User: The target is an acetolactate synthase small subunit-like ACT domain-containing protein from Empedobacter, possibly just one domain of it: METIHLTVENQVGALERIITVFTRNRININHLEVVQQQNNLANVEITYHPTHLTKDKLVLQFYRIIEIKHINSNKL

The starting binder is an antibody Fv: VH: QVQLVQSGAEVKKPGSSVKVSCKASGYTYDISLDHWVRQAPGQGLEWIGVIWLSDGSTAYNQKFKGRATITADKSTSTAYMELSSLRSEDTAVYYCARFSLQEGYDPSHVYVWGQGTLVTVSS VL: QIQLTQSPSSLSASVGDRVTITCSASSSVYSVYWYQQKPGKAPKAWIYKTNELASGVPSRFSGSGSGTDYTLTISSLQPEDFATYYCQQDEDDIATFGGGTKVEIK

A model of the two together, with the target as the first chain:
């Protein structure tokens, strides 16, 4: 099980774009938590089972999403 | 700041091969990808292919598939691009562009480019 | 494979002019990169994630767009801005570049 942490600007459709990354790569999400923060940001924590897609390739797909301001994949 | 150093200029005859190297100075991250891009005189940028240094997987522009081979040495943070069956239209400056992943997401917001390697193919 | 079309291919402008360069993708992408290239030099990262300026890039530069349509704007052109600008995307781990826009002195 791997966990990714995202700091996300809270815009309509941002979470959908994030979830679509997992759908496109056929990765089932085991746990999803969204915690609102100040300054129109949210912390998004996603736990999933590793697949054929490496962590660095997955992180790069998130990097392209404008609303994502910070990515950390090394927790848990 | 990370810098990429490419091998020196080369003059080649048609039908031969060239191998260009791209070495990072200043860090040893295993999680990176290198794009290879060329630019013919007076022309735009043309993508050749990519390698992921972490697992050695590659993808190529179909124009170069069968002629281009991209490899890497993780221990030296060096990537290589070899182009075979050279023709005069392969005369170009060849660039590597490296994207590296680091904990805390720091270097992932830009690609770093090498200085370029001029390859001249002439008889 | 996603193709990028830049417009115009070249333009002539005066110092102080507002300049807009467009980049159109053949299918939707999340973001684009922009590079500045001067003759005889490697491209430099200029704008990433559509609208984030690379370190050292002057604030007169801006990027915008979404889906298939992206722009780079120079609010008040300066002498050092005369260069060729390229857009790039790497959505599917395959990098593609626009054809470039050469900005020249009028």
């Amino acid at each position: 099980m791997e966990t990714i942490h995202l700091t996300v600007e809270n815009q309509v459709g941002a979470l959908e774009r994030i979830i679509t990354v997992f759908t496109r790569n056929r990765i089932n999400i085991n746990h999803l938590e969204v915690v609102q923060q100040q300054n129109n940001l949210a912390n998004v924590e996603i736990t999933y089972h590793p697949t054929h897609l490496t962590k660095d390739k997955l992180v790069l797909q998130f990097y392209r999403i404008i609303e994502i301001k910070h990515i950390n994949s090394n927790k848990l | 700041q990370v810098q990429l150093v490419q091998s020196g200029a080369e003059v080649k005859k048609p039908g031969s091969s060239v191998k260009v190297s791209c070495k990072a100075s200043g860090y040893t991250y295993d999680i990176s990808l290198d794009h290879w891009v060329r630019q013919a005189p007076g022309q735009g940028l043309e993508w050749i292919g990519v390698i992921w240094l972490s697992d050695g997987s590659t993808a190529y522009n179909q124009k170069f598939k069968g002629r281009a081979t991209i490899t890497a040495d993780k221990s030296t943070s060096t990537a290589y691009m070899e182009l075979s069956s050279l023709r005069s239209e392969d005369t170009a400056v060849y660039y590597c562009a490296r994207f590296s992943l680091q904990e805390g997401y720091d270097p992932s917001h830009v690609y770093v480019w090498g200085q370029g390697t001029l390859v001249t193919v002439s008889s | 494979q996603i193709q990028l079309t830049q417009s115009p291919s070249s333009l002539s402008a005066s110092v102080g002019d507002r300049v807009t360069i467009t980049c159109s993708a053949s299918s939707s992408v999340y973001s684009v990169y922009w590079y500045q290239q001067k003759p005889g030099k490697a491209p430099k990262a200029w704008i990433y994630k559509t609208n984030e300026l690379a370190s050292g890039v002057p604030s007169r530069f801006s990027g915008s767009g979404s889906g298939t349509d992206y722009t780079l704007t120079i609010s008040s052109l300066q002498p050092e801005d005369f260069a060729t600008y390229y857009c790039q995307q790497d959505e599917d781990d395959i990098a593609t570049f626009g054809g470039g826009t050469k900005v020249e002195i009028k």

Where do they meet?

Model: The site includes target helix residues Arg24, Asp56, Lys57, Leu60, Tyr63 and Arg64, a loop carrying Ile65 and Ile66, and the strand around His70. The structures are models, so every effect on binding is a prediction rather than a measurement. H: and L: mark the binder's heavy and light chains, each numbered sequentially; unprefixed residues are the target's.

User: Is H:p.Gly104Val better, worse or a tie?

Model: A predicted tie. In CDR-H3, glycine only grazes His70 and Ile71, and valine only grazes Ile71. The parent sequence, meaning the best design so far, stays unchanged.

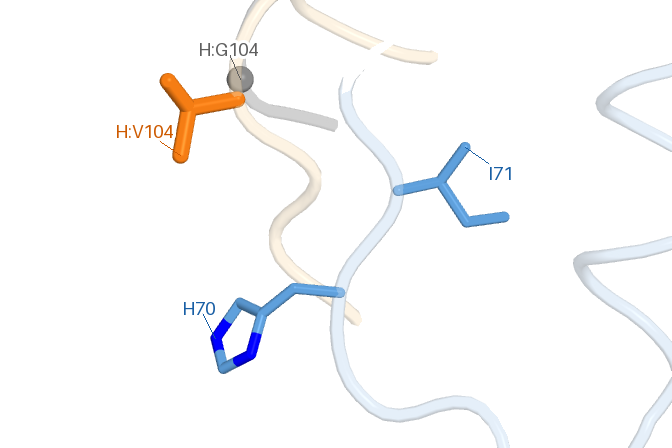
H:p.Gly104Val beside His70 and Ile71, with the old side chain gray, the new one orange and target residues blue. In every panel, a dashed line is a polar contact in that particular model; the text goes by what most predictions agree on, which may be fewer bonds.

User: What is the net effect of H:p.Glu103His + H:p.Val110Ala?

Model: Essentially none is predicted. H:His103 replaces a faint contact with Asn72 with a hydrogen bond to Ser73, while either residue at H:110 hardly reaches Tyr63. Neither CDR-H3 mutation is kept.

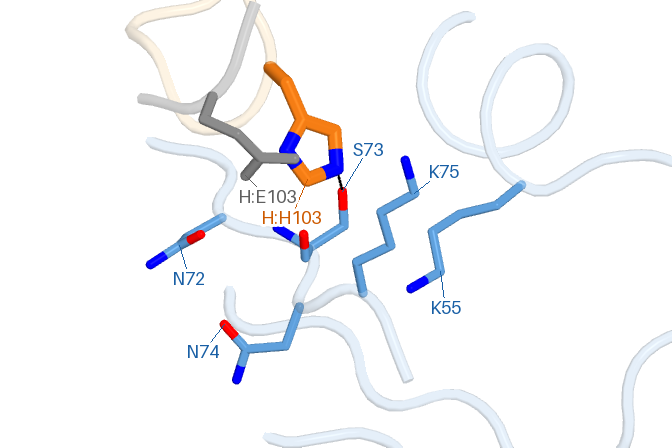
H:p.Glu103His near Asn72, Ser73 and Asn74.

User: Does H:p.Glu103Val + L:p.Tyr30Asp bind more tightly?

Model: Yes, far more tightly in the prediction. H:Val103 settles against hydrophobic Ile71, where glutamate only brushed Asn72. In CDR-L1, L:Asp30 trades tyrosine's packing against Ile65 for a salt bridge to Arg24 and contact with Arg64. H:Pro107 also meets His70, and H:His109 gains a hydrogen bond to Tyr63. Either mutation could drive the gain, and both enter the parent sequence.

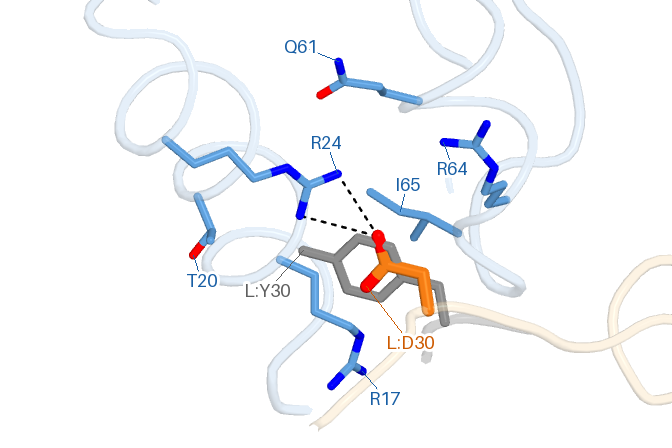
L:p.Tyr30Asp near Arg24, Arg64 and Ile65.

User: Tighter, looser or the same for H:p.Asp30Phe + L:p.Ser31Asp?

Model: Far looser, by prediction. In the parent sequence, H:Asp30 of CDR-H1 skims Asp56, and L:Ser31 of CDR-L1 rests against Arg64. The variant cannot be placed reliably on the target, so contacts cannot explain the loss. Both mutations are dropped.

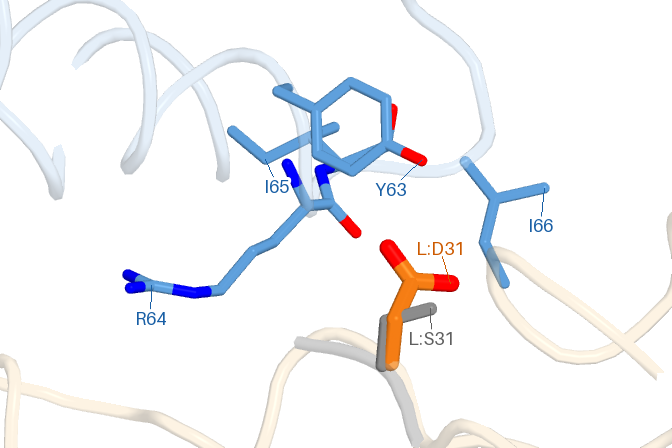
L:p.Ser31Asp laid onto the earlier design's pose, near Arg64 and Ile66.

User: How would you tag H:p.Ile31Arg + H:p.Phe99Trp?

Model: Much worse, as modeled. In CDR-H1, H:Arg31 exchanges packing against Asp56 and Val59 for an Asp56 salt bridge and contacts with Leu76. In CDR-H3, H:Trp99 covers Leu60 and Tyr63 as phenylalanine does. However, H:Ser54 loses its hydrogen bond to Asp56, and Ile71 loses both its packing with H:Val103 and a backbone hydrogen bond with H:Gly104. The added bulk may displace these loops. The parent sequence stands.

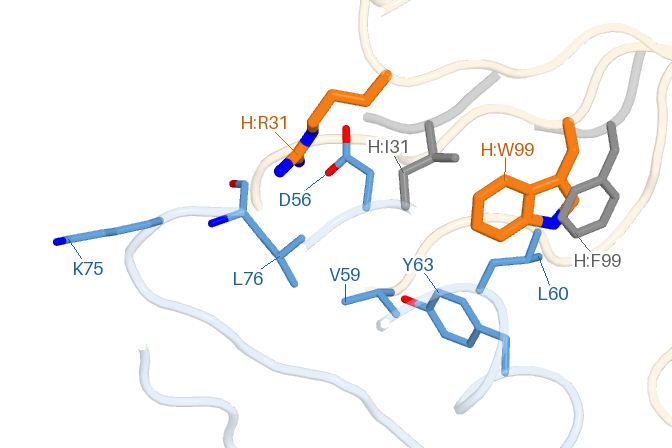
H:p.Ile31Arg + H:p.Phe99Trp near Asp56, Leu60, Tyr63 and Leu76.

User: What is the net result of L:p.Ser31Arg + L:p.Glu91Asp?

Model: A large predicted loss. L:Arg31 still touches Arg64, but now brings two positive charges together, a plausible penalty. In CDR-L3, L:Asp91 replaces marginal contacts with a backbone hydrogen bond to Arg64, while L:Asp30 loses Arg24 and Arg64. This step cannot separate the mutations, and neither is kept.

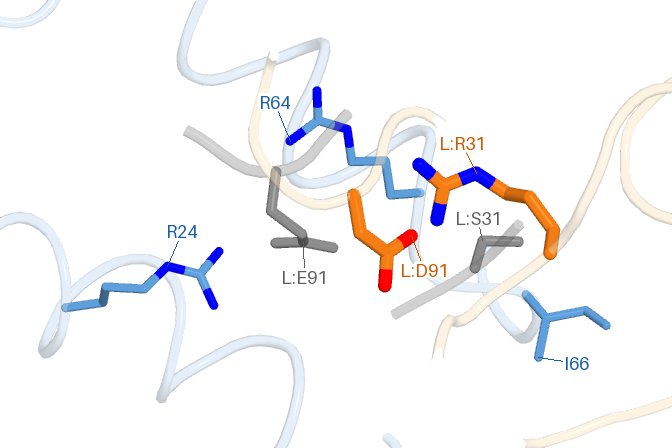
L:p.Ser31Arg + L:p.Glu91Asp near Arg24, Arg64 and Ile66.

User: Is binding tighter with H:p.Ser57Met + H:p.His109Trp?

Model: No, it is predicted to be far weaker. Methionine in CDR-H2 gives up serine's hydrogen bond to Lys57. Tryptophan in CDR-H3 still lies against Tyr63, but a backbone hydrogen bond replaces histidine's, and L:Tyr33 and L:Lys49 stop packing there. Losing the two polar side-chain bonds may outweigh new contacts elsewhere. Both mutations are discarded.

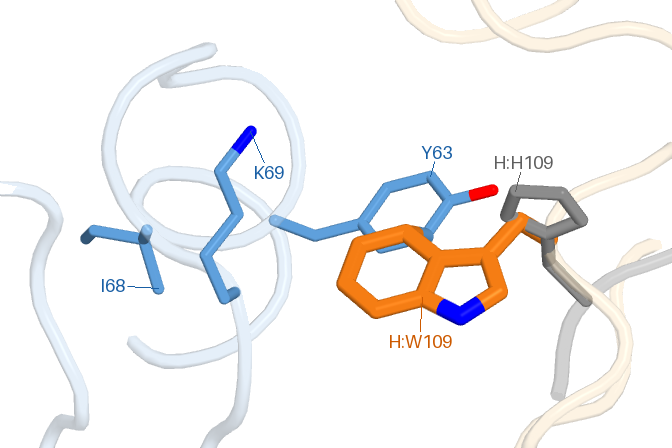
H:p.His109Trp near Tyr63, Ile68 and Lys69.

User: What is the verdict on H:p.Trp52Asp + H:p.Gly104Leu?

Model: Much looser in the model. H:Trp52 of CDR-H2 spans Asp56, Lys57 and Leu60, whereas aspartate offers only a salt bridge to Lys57. H:Leu104 touches Asn72 but loses the backbone bond to Ile71, and H:Val103 and H:Pro107 lose their packing on that strand. Both patches probably suffer, and the parent sequence stays.

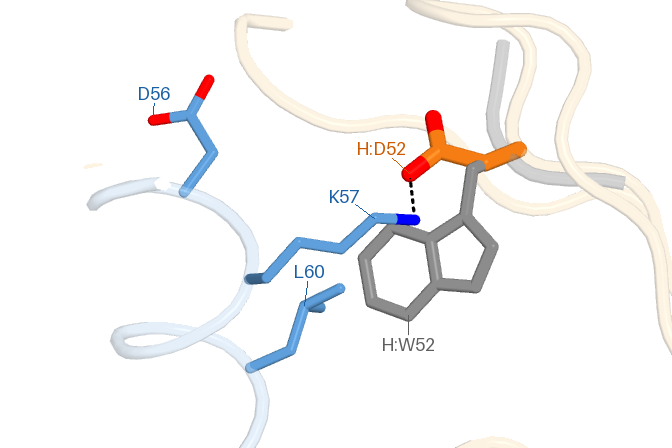
H:p.Trp52Asp near Asp56, Lys57 and Leu60.

User: Better, worse or a tie for L:p.Tyr48Arg?

Model: Far worse, by prediction. This framework tyrosine only skirts Tyr63, and arginine makes no lasting target contact. H:Trp52 also loses its packing against Asp56 and Leu60, suggesting that the tyrosine supports the interface indirectly. It stays.

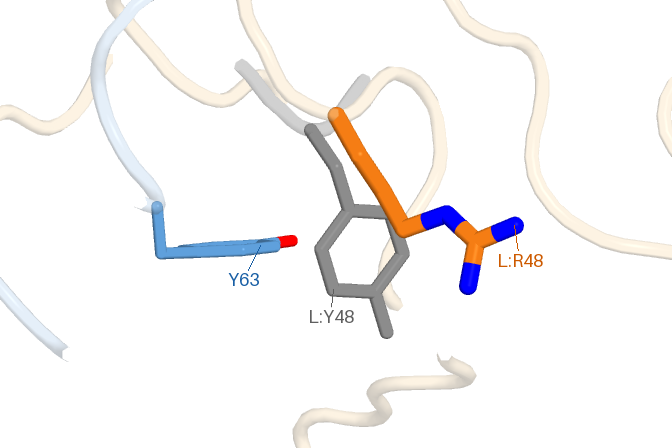
L:p.Tyr48Arg near Tyr63.

User: What net change comes from L:p.Asp30Ser + L:p.Tyr33Val?

Model: A predicted gain in binding. L:Ser30 keeps contact with Arg64 without the Arg24 salt bridge, and L:Val33 gives up tyrosine's packing against Tyr63. Between them, L:Ser31 switches from resting on Arg64 to hydrogen-bonding its backbone and touching Ile66. Smaller side chains may let CDR-L1 seat better, though neither mutation can be credited alone. Both join the parent sequence.

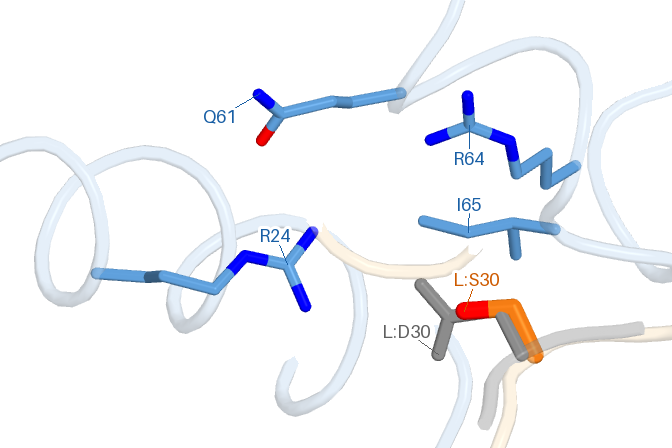
L:p.Asp30Ser near Arg24, Arg64 and Ile65.

User: Does L:p.Ser31Gly bind more tightly than that parent sequence?

Model: No, computed binding is far weaker. Glycine loses both the bond to the Arg64 backbone and the contact with Ile66, and L:Thr50 loses Ile66 too. Serine's small polar side chain appears to anchor this region, and it is retained.

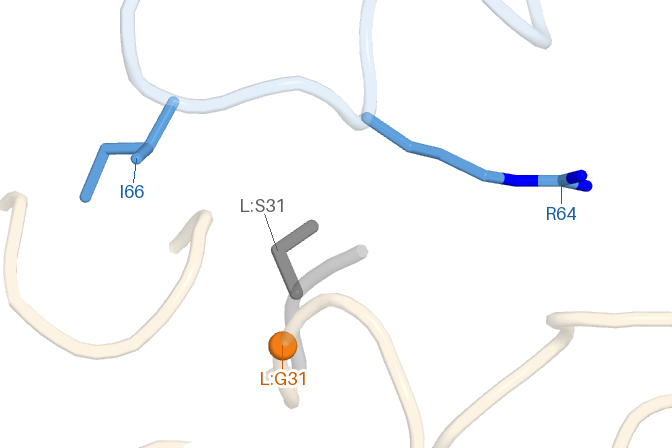
L:p.Ser31Gly near Arg64 and Ile66.

User: Tighter, looser or the same with H:p.Leu33Phe + H:p.Val103Asp?

Model: Far looser, as predicted. H:Phe33 in CDR-H1 preserves leucine's contact with Leu60, but H:Asp103 leaves Ile71, and H:His109 loses its hydrogen bond to Tyr63. A carboxylate probably suits Ile71 poorly, although the larger ring may contribute. Neither mutation carries forward.

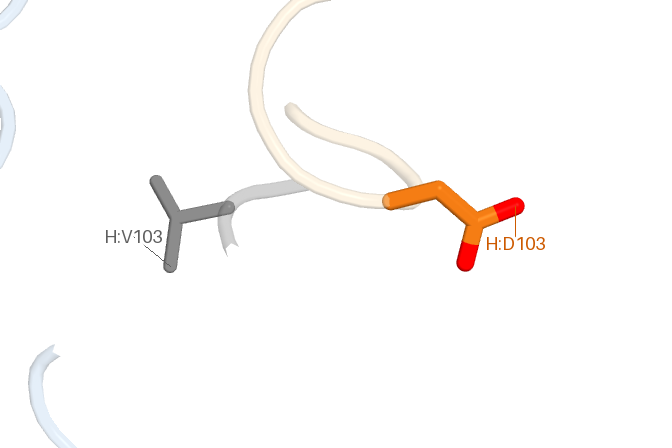
H:p.Val103Asp with the old binder laid onto the new pose and no target residue close enough to draw.

User: Which tag fits H:p.Leu101Phe?

Model: Worse, in the prediction. This CDR-H3 leucine contacts Tyr63, and phenylalanine reaches Val59 and Ile71 as well. Yet H:Val103 shifts from Ile71 to Asn72 and Ser73, so the ring may crowd its neighbor out. Leucine stays.

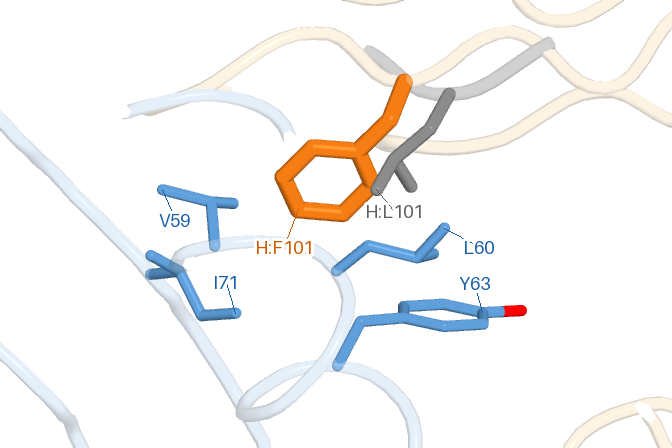
H:p.Leu101Phe near Val59, Tyr63 and Ile71.

User: What is the net effect of H:p.Pro107Tyr?

Model: A gain in modeled binding. Proline in CDR-H3 contacts only His70, while tyrosine lies along Lys69, His70 and Ile71. L:Glu52 also gains a salt bridge to Lys69. Broader coverage of the strand likely helps, and the mutation enters the parent sequence.

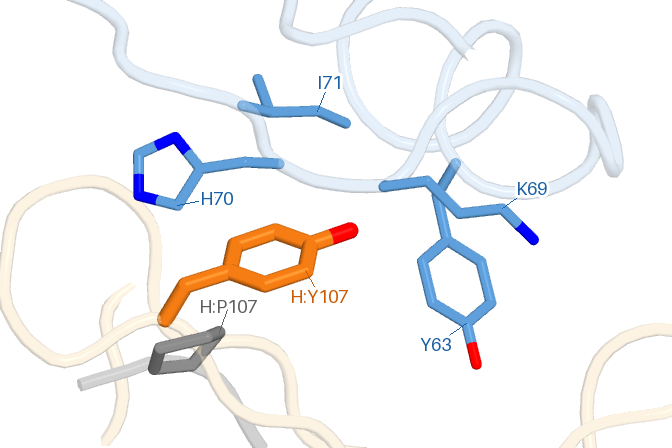
H:p.Pro107Tyr near Lys69, His70 and Ile71.

User: Does H:p.Ile31Val tighten binding?

Model: No, predicted binding is essentially unchanged. Both branched side chains sit against Asp56 and Val59, so isoleucine's extra carbon seems to add little. The parent sequence keeps isoleucine.

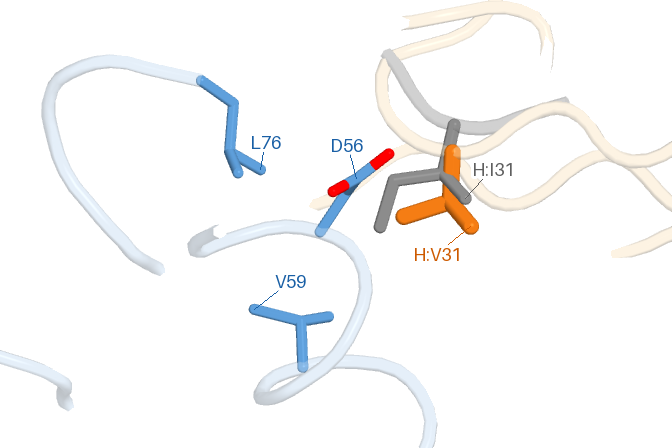
H:p.Ile31Val near Asp56, Val59 and Leu76.

User: What is the verdict on H:p.Ser57Arg + H:p.Gly104Glu?

Model: Much looser, as computed. H:Arg57 swaps the Lys57 hydrogen bond for an Asp56 salt bridge. H:Glu104 loses glycine's backbone bonds to His70 and Ile71 and merely brushes Asn74 and Lys75. Lost strand pairing is a plausible cause, though this step does not isolate it. Neither mutation is kept.

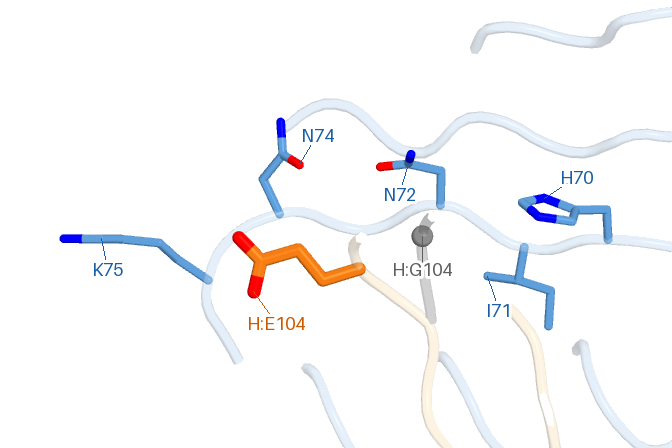
H:p.Gly104Glu near His70, Ile71, Asn74 and Lys75.

User: Which design is best overall?

Model: The one carrying H:p.Glu103Val + H:p.Pro107Tyr + L:p.Tyr30Ser + L:p.Tyr33Val. It is predicted to bind far better than the start, with a confidently modeled interface.

Its sequence is: VH: QVQLVQSGAEVKKPGSSVKVSCKASGYTYDISLDHWVRQAPGQGLEWIGVIWLSDGSTAYNQKFKGRATITADKSTSTAYMELSSLRSEDTAVYYCARFSLQVGYDYSHVYVWGQGTLVTVSS VL: QIQLTQSPSSLSASVGDRVTITCSASSSVSSVVWYQQKPGKAPKAWIYKTNELASGVPSRFSGSGSGTDYTLTISSLQPEDFATYYCQQDEDDIATFGGGTKVEIK

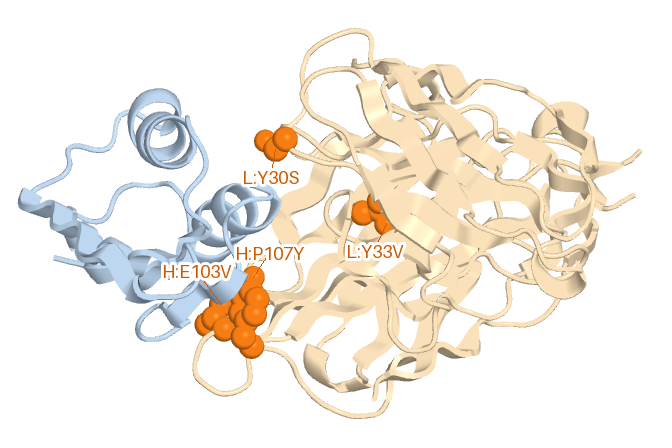
The final complex, with the target pale blue, the binder pale orange and side chains that differ from the start as orange spheres.

User: What does this target want from a binder?

Model: Along the strand, the predictions favor hydrophobic H:Val103, aromatic H:Tyr107 and backbone pairing through H:Gly104. Valine at H:104 is tolerated before that pairing appears; the later leucine and glutamate variants, each with a second mutation, lose it.

Over the helix from Asp56 to Tyr63, they favor nonpolar packing from isoleucine or valine at H:31, plus H:Leu33, H:Trp52, H:Phe99 and H:Leu101, with hydrogen bonds from H:Ser54, H:Ser57 and H:His109. On the light chain, small polar L:Ser31 and long L:Lys49 bond to the target backbone. Acidic side chains meet its positive charges: L:Asp90 and L:Asp93 at Arg64, L:Glu91 at Arg24, and L:Glu52 at Lys69.

The predictions disfavor removing the L:Ser31 side chain, putting arginine at framework position L:48, and changes that move H:Val103 off Ile71. A new salt bridge or larger ring is no assurance of improvement when existing packing and hydrogen bonds are lost.